# Shaping an antibody against a Knr4/Smi1-like protein

The target is a Knr4/Smi1-like domain-containing protein from Eubacteriales, possibly just one domain of it. Its site combines acidic loops, hydrophobic strand residues and a helix rich in charged side chains.

Target sequence: MSKITALLQKMKSLCNSNNGKDTFNSPVTAEEISDWEIAHNVKLCDELKEFYLFSNGMNLRIYFSTFNICPFEKITFREGGLLGYGEFEGYMKIGDFVGDGSIICIDRNYHVCCIFEGDAEITKCSLTELIERELEHLEEKIEYRK

Starting antibody Fv: VH: QVQLQHSGGGLEQPGGSLRISCAASGFDIDNYHMSWVRQAPGKGLQWVSTIKRPIGYLHYADSVRGRFTVSRDTSKNMVYLQMNSLRVEDTALYYCVKRETGSSFWGQGTLVTVSS VL: DIQMTQSPATLSVSPGETVTLSCRASQSVNKYLAWYRHKAGQAPMILVSGASNLLSGAPARFSGSGYGTEFTLTITSLQSEDFAVYYCLQTQKSPYTFGQGTKVEVK

Folding the sequences together gives this model.
């Protein structure tokens, strides 16, 4: 079992125990992911595929702190239009933090990048590391609310 | 109702240290970029530091890098600015700022005075 | 760091006039430019974000425009609360930087 899958299982259990049963969705199949990749001429990184094989998106809402990953079919690409401001060309938008409007992207090098207005931060971390830190943060908040 | 309550300002001598604080109510500081902005007497606004909502990103103006540390305390919903190796030039009114895309909310500020 | 230069430094005008303030960036900040009004004794108030997006709490007499390196704020029919210092702020790249300010004062 991959590390990201183990973390997601723990997060789901935590959410179910804290009025967050609606956080996760039905899994996507590998065939659905492959068909989507072909239709859009794009490849998802392994961690993101593992995420969607676990759940088609996520809406983390158990303590006003909200963290969303969109359903795989709603992934958008930062080429042209609002998403195509040249400084972020080729970035893949996969989610957001509810609150300040930061968006979560995967950059051209498959790193997690959080964008607030024009300011992009390459966290030099994987999606697995992001999930791990958010899980730790949520555990802390849940403990303090008790 | 969003509020930002400042504390910890005051008088310090050059080379000294001071921590200023910003208590947030009406929102969770972990959901926002939180910043410090200062205004020295007779001067314009200067962005001092930001603690970004995403993991661990801290940003500092060149003039304070290595001397100031921004941090937050999730359990108390507080933002801090630890100011070390203070200089006379650090004398200013310091604002705590809640940032979001297309908006910001500013506290009333706290005065820090550095003089011999 | 991206340098922001505002002009004029000071503008003396009468209530009811229309004014235009300028802000120039040392390199492109795309649309990531905000305008603030700062009255003495009060916290700064954001008026415009994203170069041209008027915030819901800001009076309709304010409008912003620009892209890249050149930006303007227009204030129509100045009111008494508009005699203040105005700052542009770029948020294209950390560290975020303000212009030096334009003081709008009563003639």
């Amino acid at each position: 079992m991959s590390k990201i899958t183990a973390l997601l299982q723990k997060m789901k259990s935590l959410c179910n125990s804290n009025n967050g049963k609606d956080t996760f969705n039905s899994p996507v199949t590998a065939e659905e992911i492959s068909d989507w990749e072909i239709a859009h001429n794009v490849k998802l990184c392994d961690e993101l595929k593992e995420f969607y094989l676990f759940s088609n998106g996520m809406n983390l809402r158990i303590y006003f702190s909200t963290f969303n990953i969109c359903p795989f079919e709603k992934i958008t690409f930062r080429e042209g239009g609002l998403l195509g401001y040249g400084e972020f060309e080729g970035y893949m938008k996969i989610g957001d933090f509810v609150g300040d409007g930061s968006i979560i992207c995967i950059d051209r090098n498959y790193h997690v990048c959080c964008i607030f207005e024009g300011d992009a931060e390459i966290t030099k971390c994987s999606l697995t590391e992001l999930i791990e830190r958010e899980l730790e943060h949520l555990e802390e908040k849940i403990e303090y609310r008790k | 109702q969003v509020q930002l309550q400042h504390s910890g300002g005051g008088l310090e001598q050059p080379g000294g240290s001071l921590r200023i604080s910003c208590a947030a109510s009406g929102f969770d500081i972990d959901n926002y970029h939180m910043s410090w902005v200062r205004q020295a007497p007779g001067k314009g606004l200067q962005w001092v530091s930001t603690i970004k909502r995403p993991i661990g990103y801290l940003h500092y103006a060149d003039s304070v890098r290595g001397r100031f540390t921004v941090s937050r305390d999730t359990s108390k919903n507080m933002v801090y600015l630890q100011m070390n190796s203070l200089r006379v030039e650090d004398t200013a009114l310091y604002y705590c700022v809640k940032r979001e895309t297309g908006s910001s909310f500013w506290g009333q500020g706290t005065l820090v005075t550095v003089s011999s | 760091d991206i340098q922001m230069t505002q002009s004029p430094a000071t503008l003396s005008v009468s209530p009811g006039e229309t004014v235009t303030l300028s802000c120039r960036a040392s390199q492109s900040v795309n649309k990531y430019l905000a305008w603030y009004r700062h009255k003495a004794g009060q916290a700064p108030m954001i008026l415009v974000s994203g170069a041209s997006n008027l915030l819901s709490g800001a009076p309709a007499r304010f409008s912003g425009s620009g892209y890249g390196t050149e930006f303007t704020l227009t204030i129509t029919s100045l009111q008494s609360e508009d005699f203040a210092v105005y700052y542009c702020l770029q948020t294209q790249k950390s560290p975020y930087t303000f212009g030096q300010g334009t003081k709008v004062e009563v003639k």

Binder residues carry H: for the heavy chain or L: for the light chain, and target residues have no prefix. Numbering is sequential along each chain. All structures and binding effects here are computed predictions, not measurements.

At the start, heavy-chain loops CDR-H1 and CDR-H3 surround D100, H:D28 and H:D30 pair with K141 on the helix, and the light chain meets E117, G118 and D119.

## 1. H:N31R + L:Y32R

Does H:N31R + L:Y32R make the antibody bind the target better?

Result: Yes, predicted binding goes up, and both substitutions are carried forward.

In CDR-H1, H:R31 keeps the backbone hydrogen bond with D100 and trades one to F64 for packing against V98. In CDR-L1, L:R32 still touches E117 and G118, while adding L83 and a salt bridge with E87. Positive charge plausibly suits this acidic surface, but neither substitution can be credited alone.

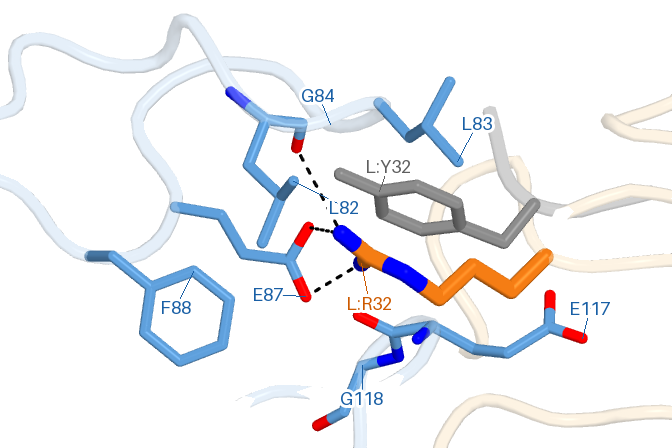
L:Y32R, with the old side chain gray, the new one orange, and target residues including L83, E87, E117 and G118 blue. Here and below, any dashes link polar atoms that lie close in one sampled model; the text goes by what most predictions agree on, which may be fewer bonds.

## 2. H:Y57W + L:T91Y

With H:Y57W + L:T91Y, does the binder become less sticky toward the target?

Result: Yes, it is predicted to be far less sticky, so the pair is dropped.

In CDR-H2, H:W57 rests against T123 and C125, giving up tyrosine's hydrogen bond to E129. In CDR-L3, L:Y91 loses threonine's hydrogen bond to E117 and only grazes the target. Either bulkier side chain could be responsible.

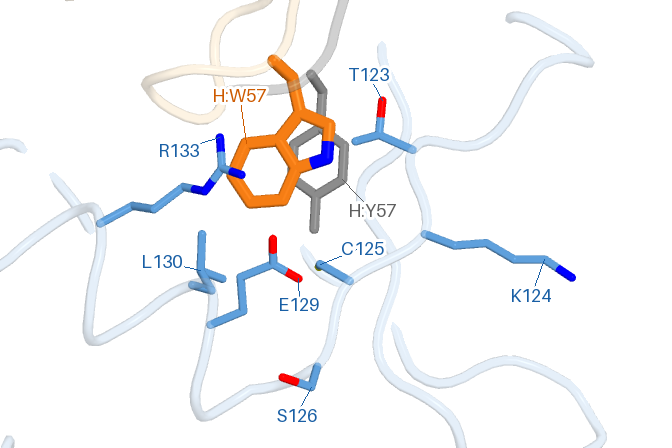
H:Y57W near target residues T123, C125 and E129.

## 3. H:H33Y

Should H:H33Y be avoided?

Result: Yes, predicted binding drops sharply, and histidine stays.

H:H33 in CDR-H1 hydrogen-bonds to D100 through both backbone and side chain, and lies against F116. The longer tyrosine may not fit there, but the variant has no reliable modelled pose to confirm this.

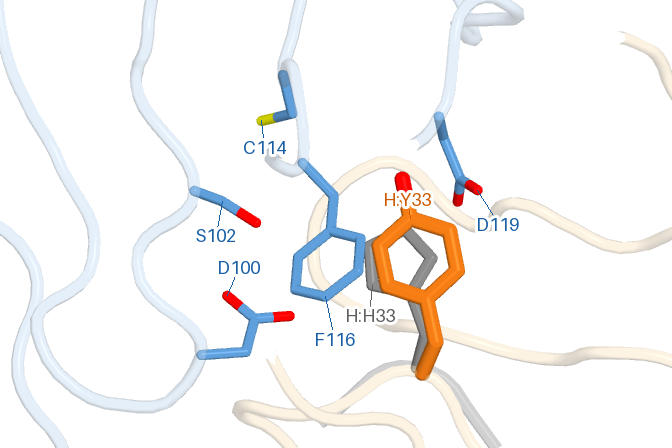
H:H33Y near target residues D100, S102 and F116.

## 4. H:P54T

What does H:P54T do to the interaction with the target?

Result: It loosens the modelled interaction and is not kept.

H:P54 in CDR-H2 sits on a hydrophobic patch formed by F97, C114 and L130. Threonine retains only F97, and H:Y57 loses its bond to E129, although new bonds form to T123 and E121. Proline's rigid, nonpolar ring probably both fits the patch and shapes the loop.

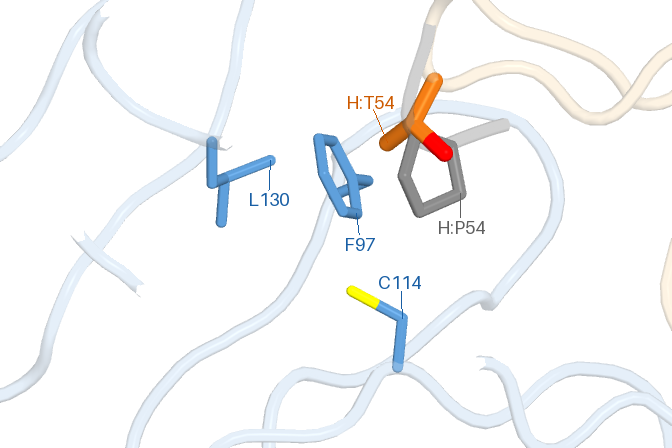
H:P54T near target residues F97, C114 and L130.

## 5. H:Y32F + H:P54L

Does H:Y32F + H:P54L bind more tightly than the best design so far?

Result: No, it is predicted to bind much less tightly, and both substitutions are discarded.

H:F32 in CDR-H1 covers G99 and D100 as tyrosine does. H:L54 loses L130, while its backbone bonds to E121 and R133 and neighbouring contacts rearrange. This fits a shaping role for proline, though the missing tyrosine hydroxyl may also matter.

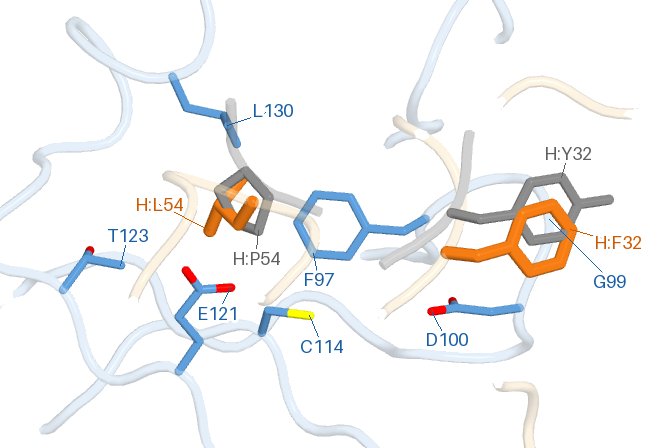
H:Y32F + H:P54L near target residues F97, G99, D100, C114 and L130.

## 6. H:T101P

Is H:T101P positive, negative or null for affinity?

Result: Strongly negative, according to the prediction, so threonine remains.

H:T101 in CDR-H3 holds the backbone of D100 with both its own backbone and its hydroxyl. Proline has neither an amide hydrogen nor a hydroxyl, so it probably breaks this pairing. No dependable pose emerges for the variant.

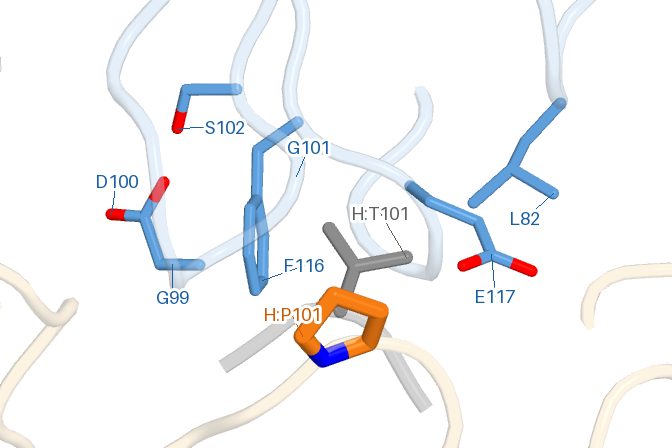
H:T101P near target residues G99, D100 and G101.

## 7. L:T91D

Does L:T91D improve binding?

Result: No, computed binding is far worse, and the substitution is dropped.

L:T91 touches E117 and hydrogen-bonds to it. Aspartate would put a negative charge beside that glutamate. Repulsion is a reasonable inference, although this design cannot be placed on the target with confidence.

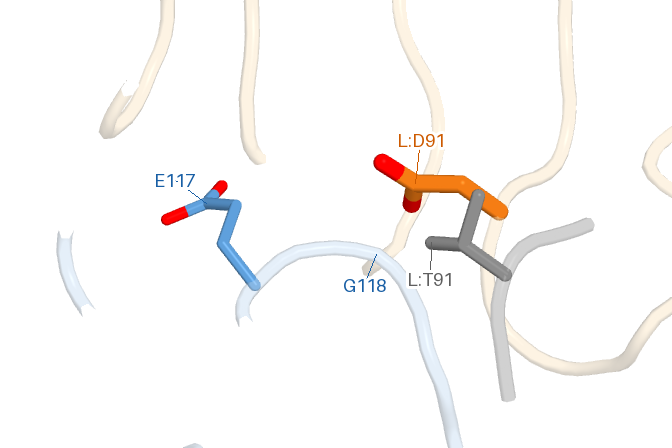
L:T91D near target residues E117 and G118.

## 8. H:R53Y

With H:R53Y, does the binder become less sticky?

Result: No, it is predicted to become stickier, making this the best design so far.

H:R53 in CDR-H2 forms a salt bridge with D100, touches F97 and bonds to the backbones of T66 and V98. Tyrosine instead faces the helix, lying against R133 and hydrogen-bonding to E136. H:K52 now pairs with D100 and H:I55 reaches F97, while H:D30 loses its salt bridge with K141. The gain may come from engaging the helix while neighbours take over arginine's jobs.

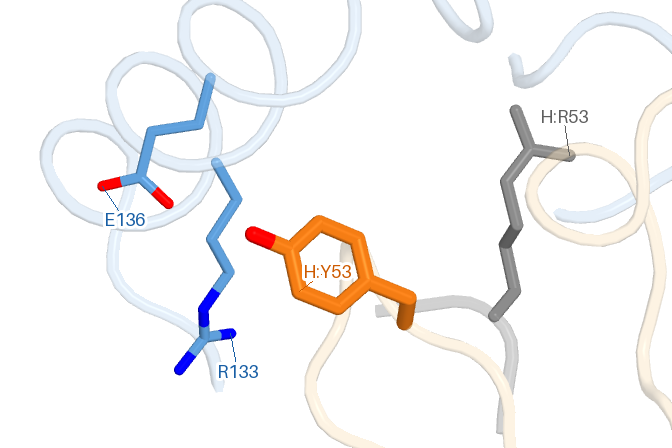
H:R53Y near target residues R133 and E136, with the old binder laid onto the new pose.

## 9. H:R99N

Is H:R99N a substitution to avoid?

Result: Yes, predicted binding falls steeply, so arginine is retained.

In the best design so far, H:R99 of CDR-H3 forms a salt bridge with D119. The shorter, neutral asparagine only brushes D100 and F116, suggesting that reach, charge or both matter here.

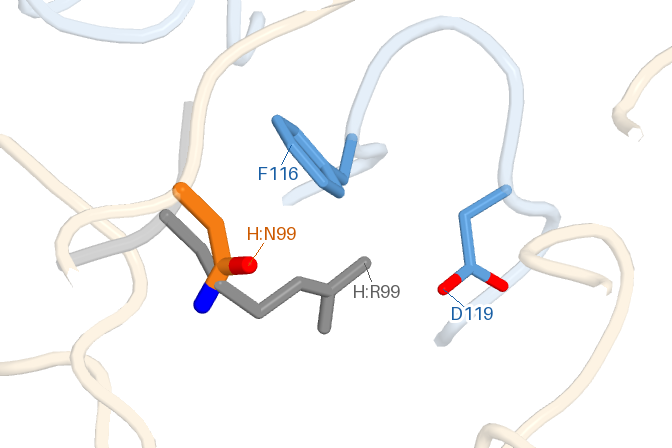
H:R99N near target residues F116 and D119.

## 10. L:R32Y

What does L:R32Y do to the interaction?

Result: It tightens the modelled interaction, and this return to the starting residue is carried forward.

Arginine's salt bridge with E87 disappears, along with its contacts to Y85, D119 and A120. Tyrosine settles against E117 and G118, and L:T91 and L:Q92 gain hydrogen bonds to that same loop. The ring may seat CDR-L3 better. A substitution accepted as part of a pair can thus be worth retesting alone.

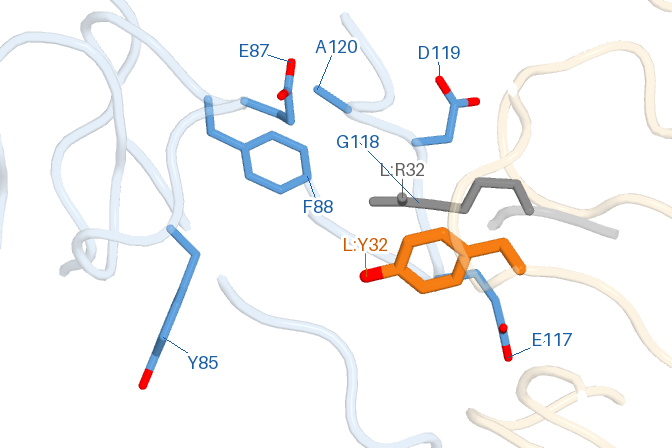
L:R32Y near target residues Y85, E87, E117 and G118.

## 11. H:I55E + L:S94Y

Does H:I55E + L:S94Y bind more tightly than the best design so far?

Result: No, it is expected to bind far less tightly, and neither substitution is kept.

H:I55 in CDR-H2 nestles among F97, V112, C114 and T123, whereas glutamate finds no lasting contact. In CDR-L3, L:Y94 exchanges serine's hydrogen bonds to D119 for packing there and a bond to E121. A charge probably suits the largely hydrophobic patch poorly, but the two effects cannot be separated.

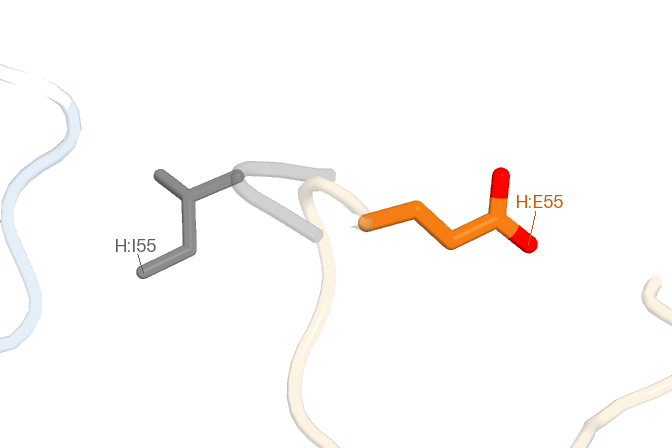
H:I55E, with the old binder laid onto the new pose and no target residue close enough to draw.

## 12. H:K52V

Does H:K52V rate as positive, negative or null for affinity?

Result: The predicted effect is strongly negative, so lysine stays.

H:K52 in CDR-H2 lies along F97 and forms a salt bridge with D100. Valine touches I122 instead, and the binder shifts on the target. Since H:Y53 cannot supply a charge, this loop may depend on lysine to anchor it to D100.

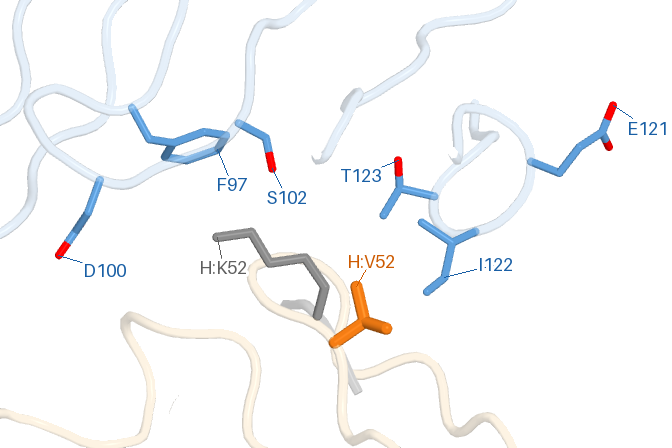
H:K52V near target residues F97, D100 and I122.

## 13. L:Y32Q

Does L:Y32Q make the antibody bind better?

Result: No, it binds much worse in the prediction, and tyrosine remains.

Where the ring rests on E117 and G118, glutamine only skims the loop. Some heavy-chain contacts also disappear, including H:P54 with F67. A flexible amide seems a poor replacement for a broad, flat packing surface.

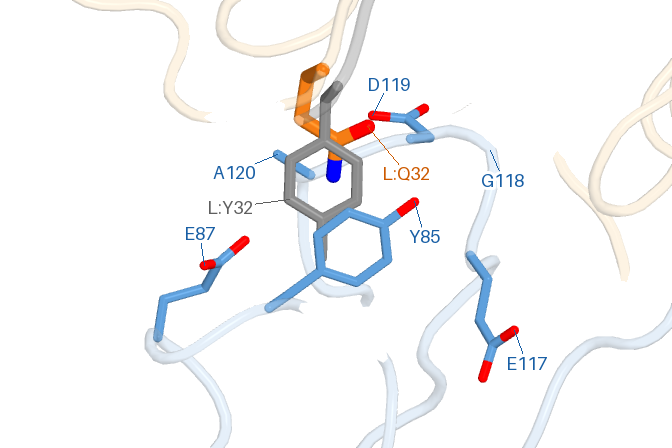
L:Y32Q near target residues E117, G118, D119 and A120, with the old binder laid onto the new pose.

## 14. H:R31N + H:H33F

With H:R31N + H:H33F, does the binder lose stickiness?

Result: Yes, it is predicted to be less sticky, and the pair is set aside.

H:N31 keeps T66 and the backbone bond with D100, but loses arginine's bonds to the Y63 and S65 backbones and its packing against F64 and V98. H:F33 keeps F116 but cannot make histidine's side-chain bonds to D100 and E121. Either loss could contribute.

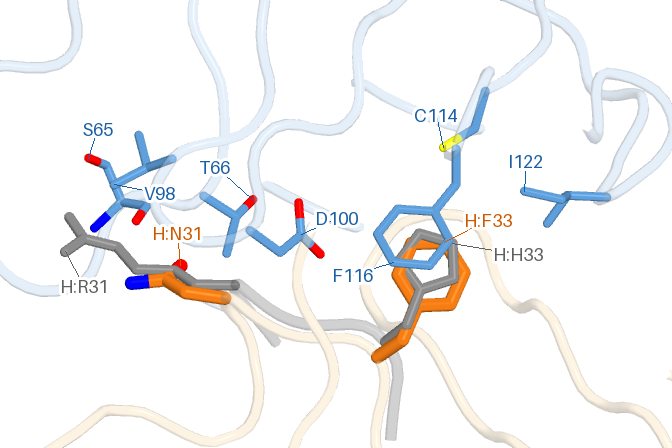
H:R31N + H:H33F near target residues S65, T66, V98, D100 and F116.

## 15. H:G56K + L:Y32N

Should H:G56K + L:Y32N be avoided?

Result: Yes, computed binding drops greatly, so both are discarded.

H:G56 in CDR-H2 hardly reaches R133, whereas lysine presses against it, bringing like charges together. L:N32 loses most of tyrosine's contact with E117 and G118, much as glutamine does. Repulsion and lost packing are both plausible causes.

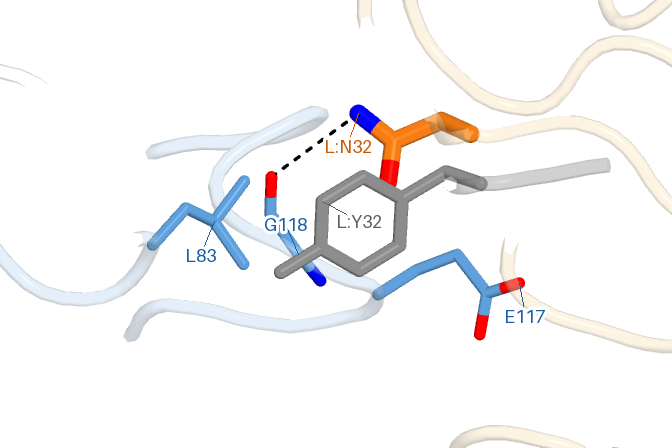
L:Y32N near target residues L83, E117 and G118.

## 16. H:H33F

What does H:H33F alone do to the interaction?

Result: It loosens the predicted interaction, and histidine is retained.

Phenylalanine preserves the backbone bond to D100 and the contact with F116, but the side-chain bonds to D100 and E121 vanish. H:P54 also leaves F67, F97 and L130. With tyrosine faring poorly too, the position appears to favor histidine's compact, polar ring. This substitution could account for the decline in design 14, leaving the effect of H:R31N unresolved.

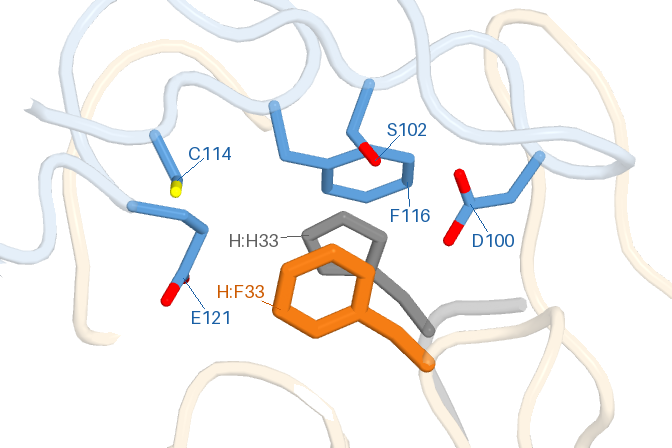
H:H33F near target residues D100, F116 and E121.

## 17. H:F27P

Does H:F27P bind more tightly than the best design so far?

Result: No, modelled binding is far weaker, and phenylalanine stays.

Neither residue at this CDR-H1 position touches the target consistently, so direct contacts do not explain the result. Proline may distort the loop, since H:D28 loses its bond to H137 and H:R31 changes partners.

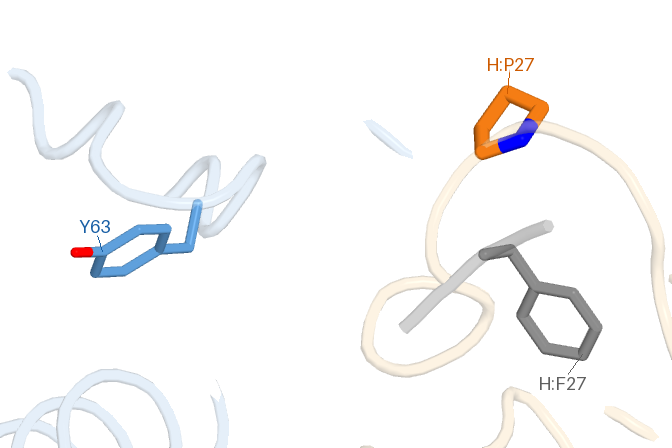
H:F27P near target residue Y63.

## What this target wants from a binder

The overall best is design 10, which differs from the start by H:N31R + H:R53Y. It is predicted to bind far better than the starting antibody, with a confidently modelled interface.

Final sequence: VH: QVQLQHSGGGLEQPGGSLRISCAASGFDIDRYHMSWVRQAPGKGLQWVSTIKYPIGYLHYADSVRGRFTVSRDTSKNMVYLQMNSLRVEDTALYYCVKRETGSSFWGQGTLVTVSS VL: DIQMTQSPATLSVSPGETVTLSCRASQSVNKYLAWYRHKAGQAPMILVSGASNLLSGAPARFSGSGYGTEFTLTITSLQSEDFAVYYCLQTQKSPYTFGQGTKVEVK

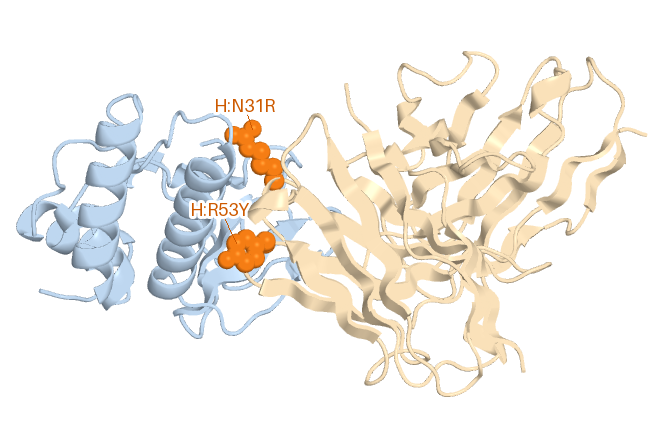
The whole final complex, with the target pale blue, the binder pale orange, and the side chains changed by H:N31R + H:R53Y as orange spheres.

The predictions favor a polar grip on D100, made by histidine at H:33, positively charged lysine at H:52 and threonine at H:101. Nearby, they prefer long, basic arginine to asparagine at H:99. Arginine at H:31 reaches the loop from Y63 to T66, although its benefit is never tested alone.

On the hydrophobic patch around F97, they favor rigid proline at H:54 and probably nonpolar isoleucine at H:55, with tyrosine at H:53 against R133. At E117 and G118, they favor an aromatic tyrosine at L:32 and a small, neutral hydrogen-bond donor at L:91.

They disfavor larger rings at H:33, amides at L:32, an acid at L:91 and proline at H:27 or H:101. Negative charge at H:55 and positive charge at H:56 also look unfavorable, though that evidence comes only from paired substitutions.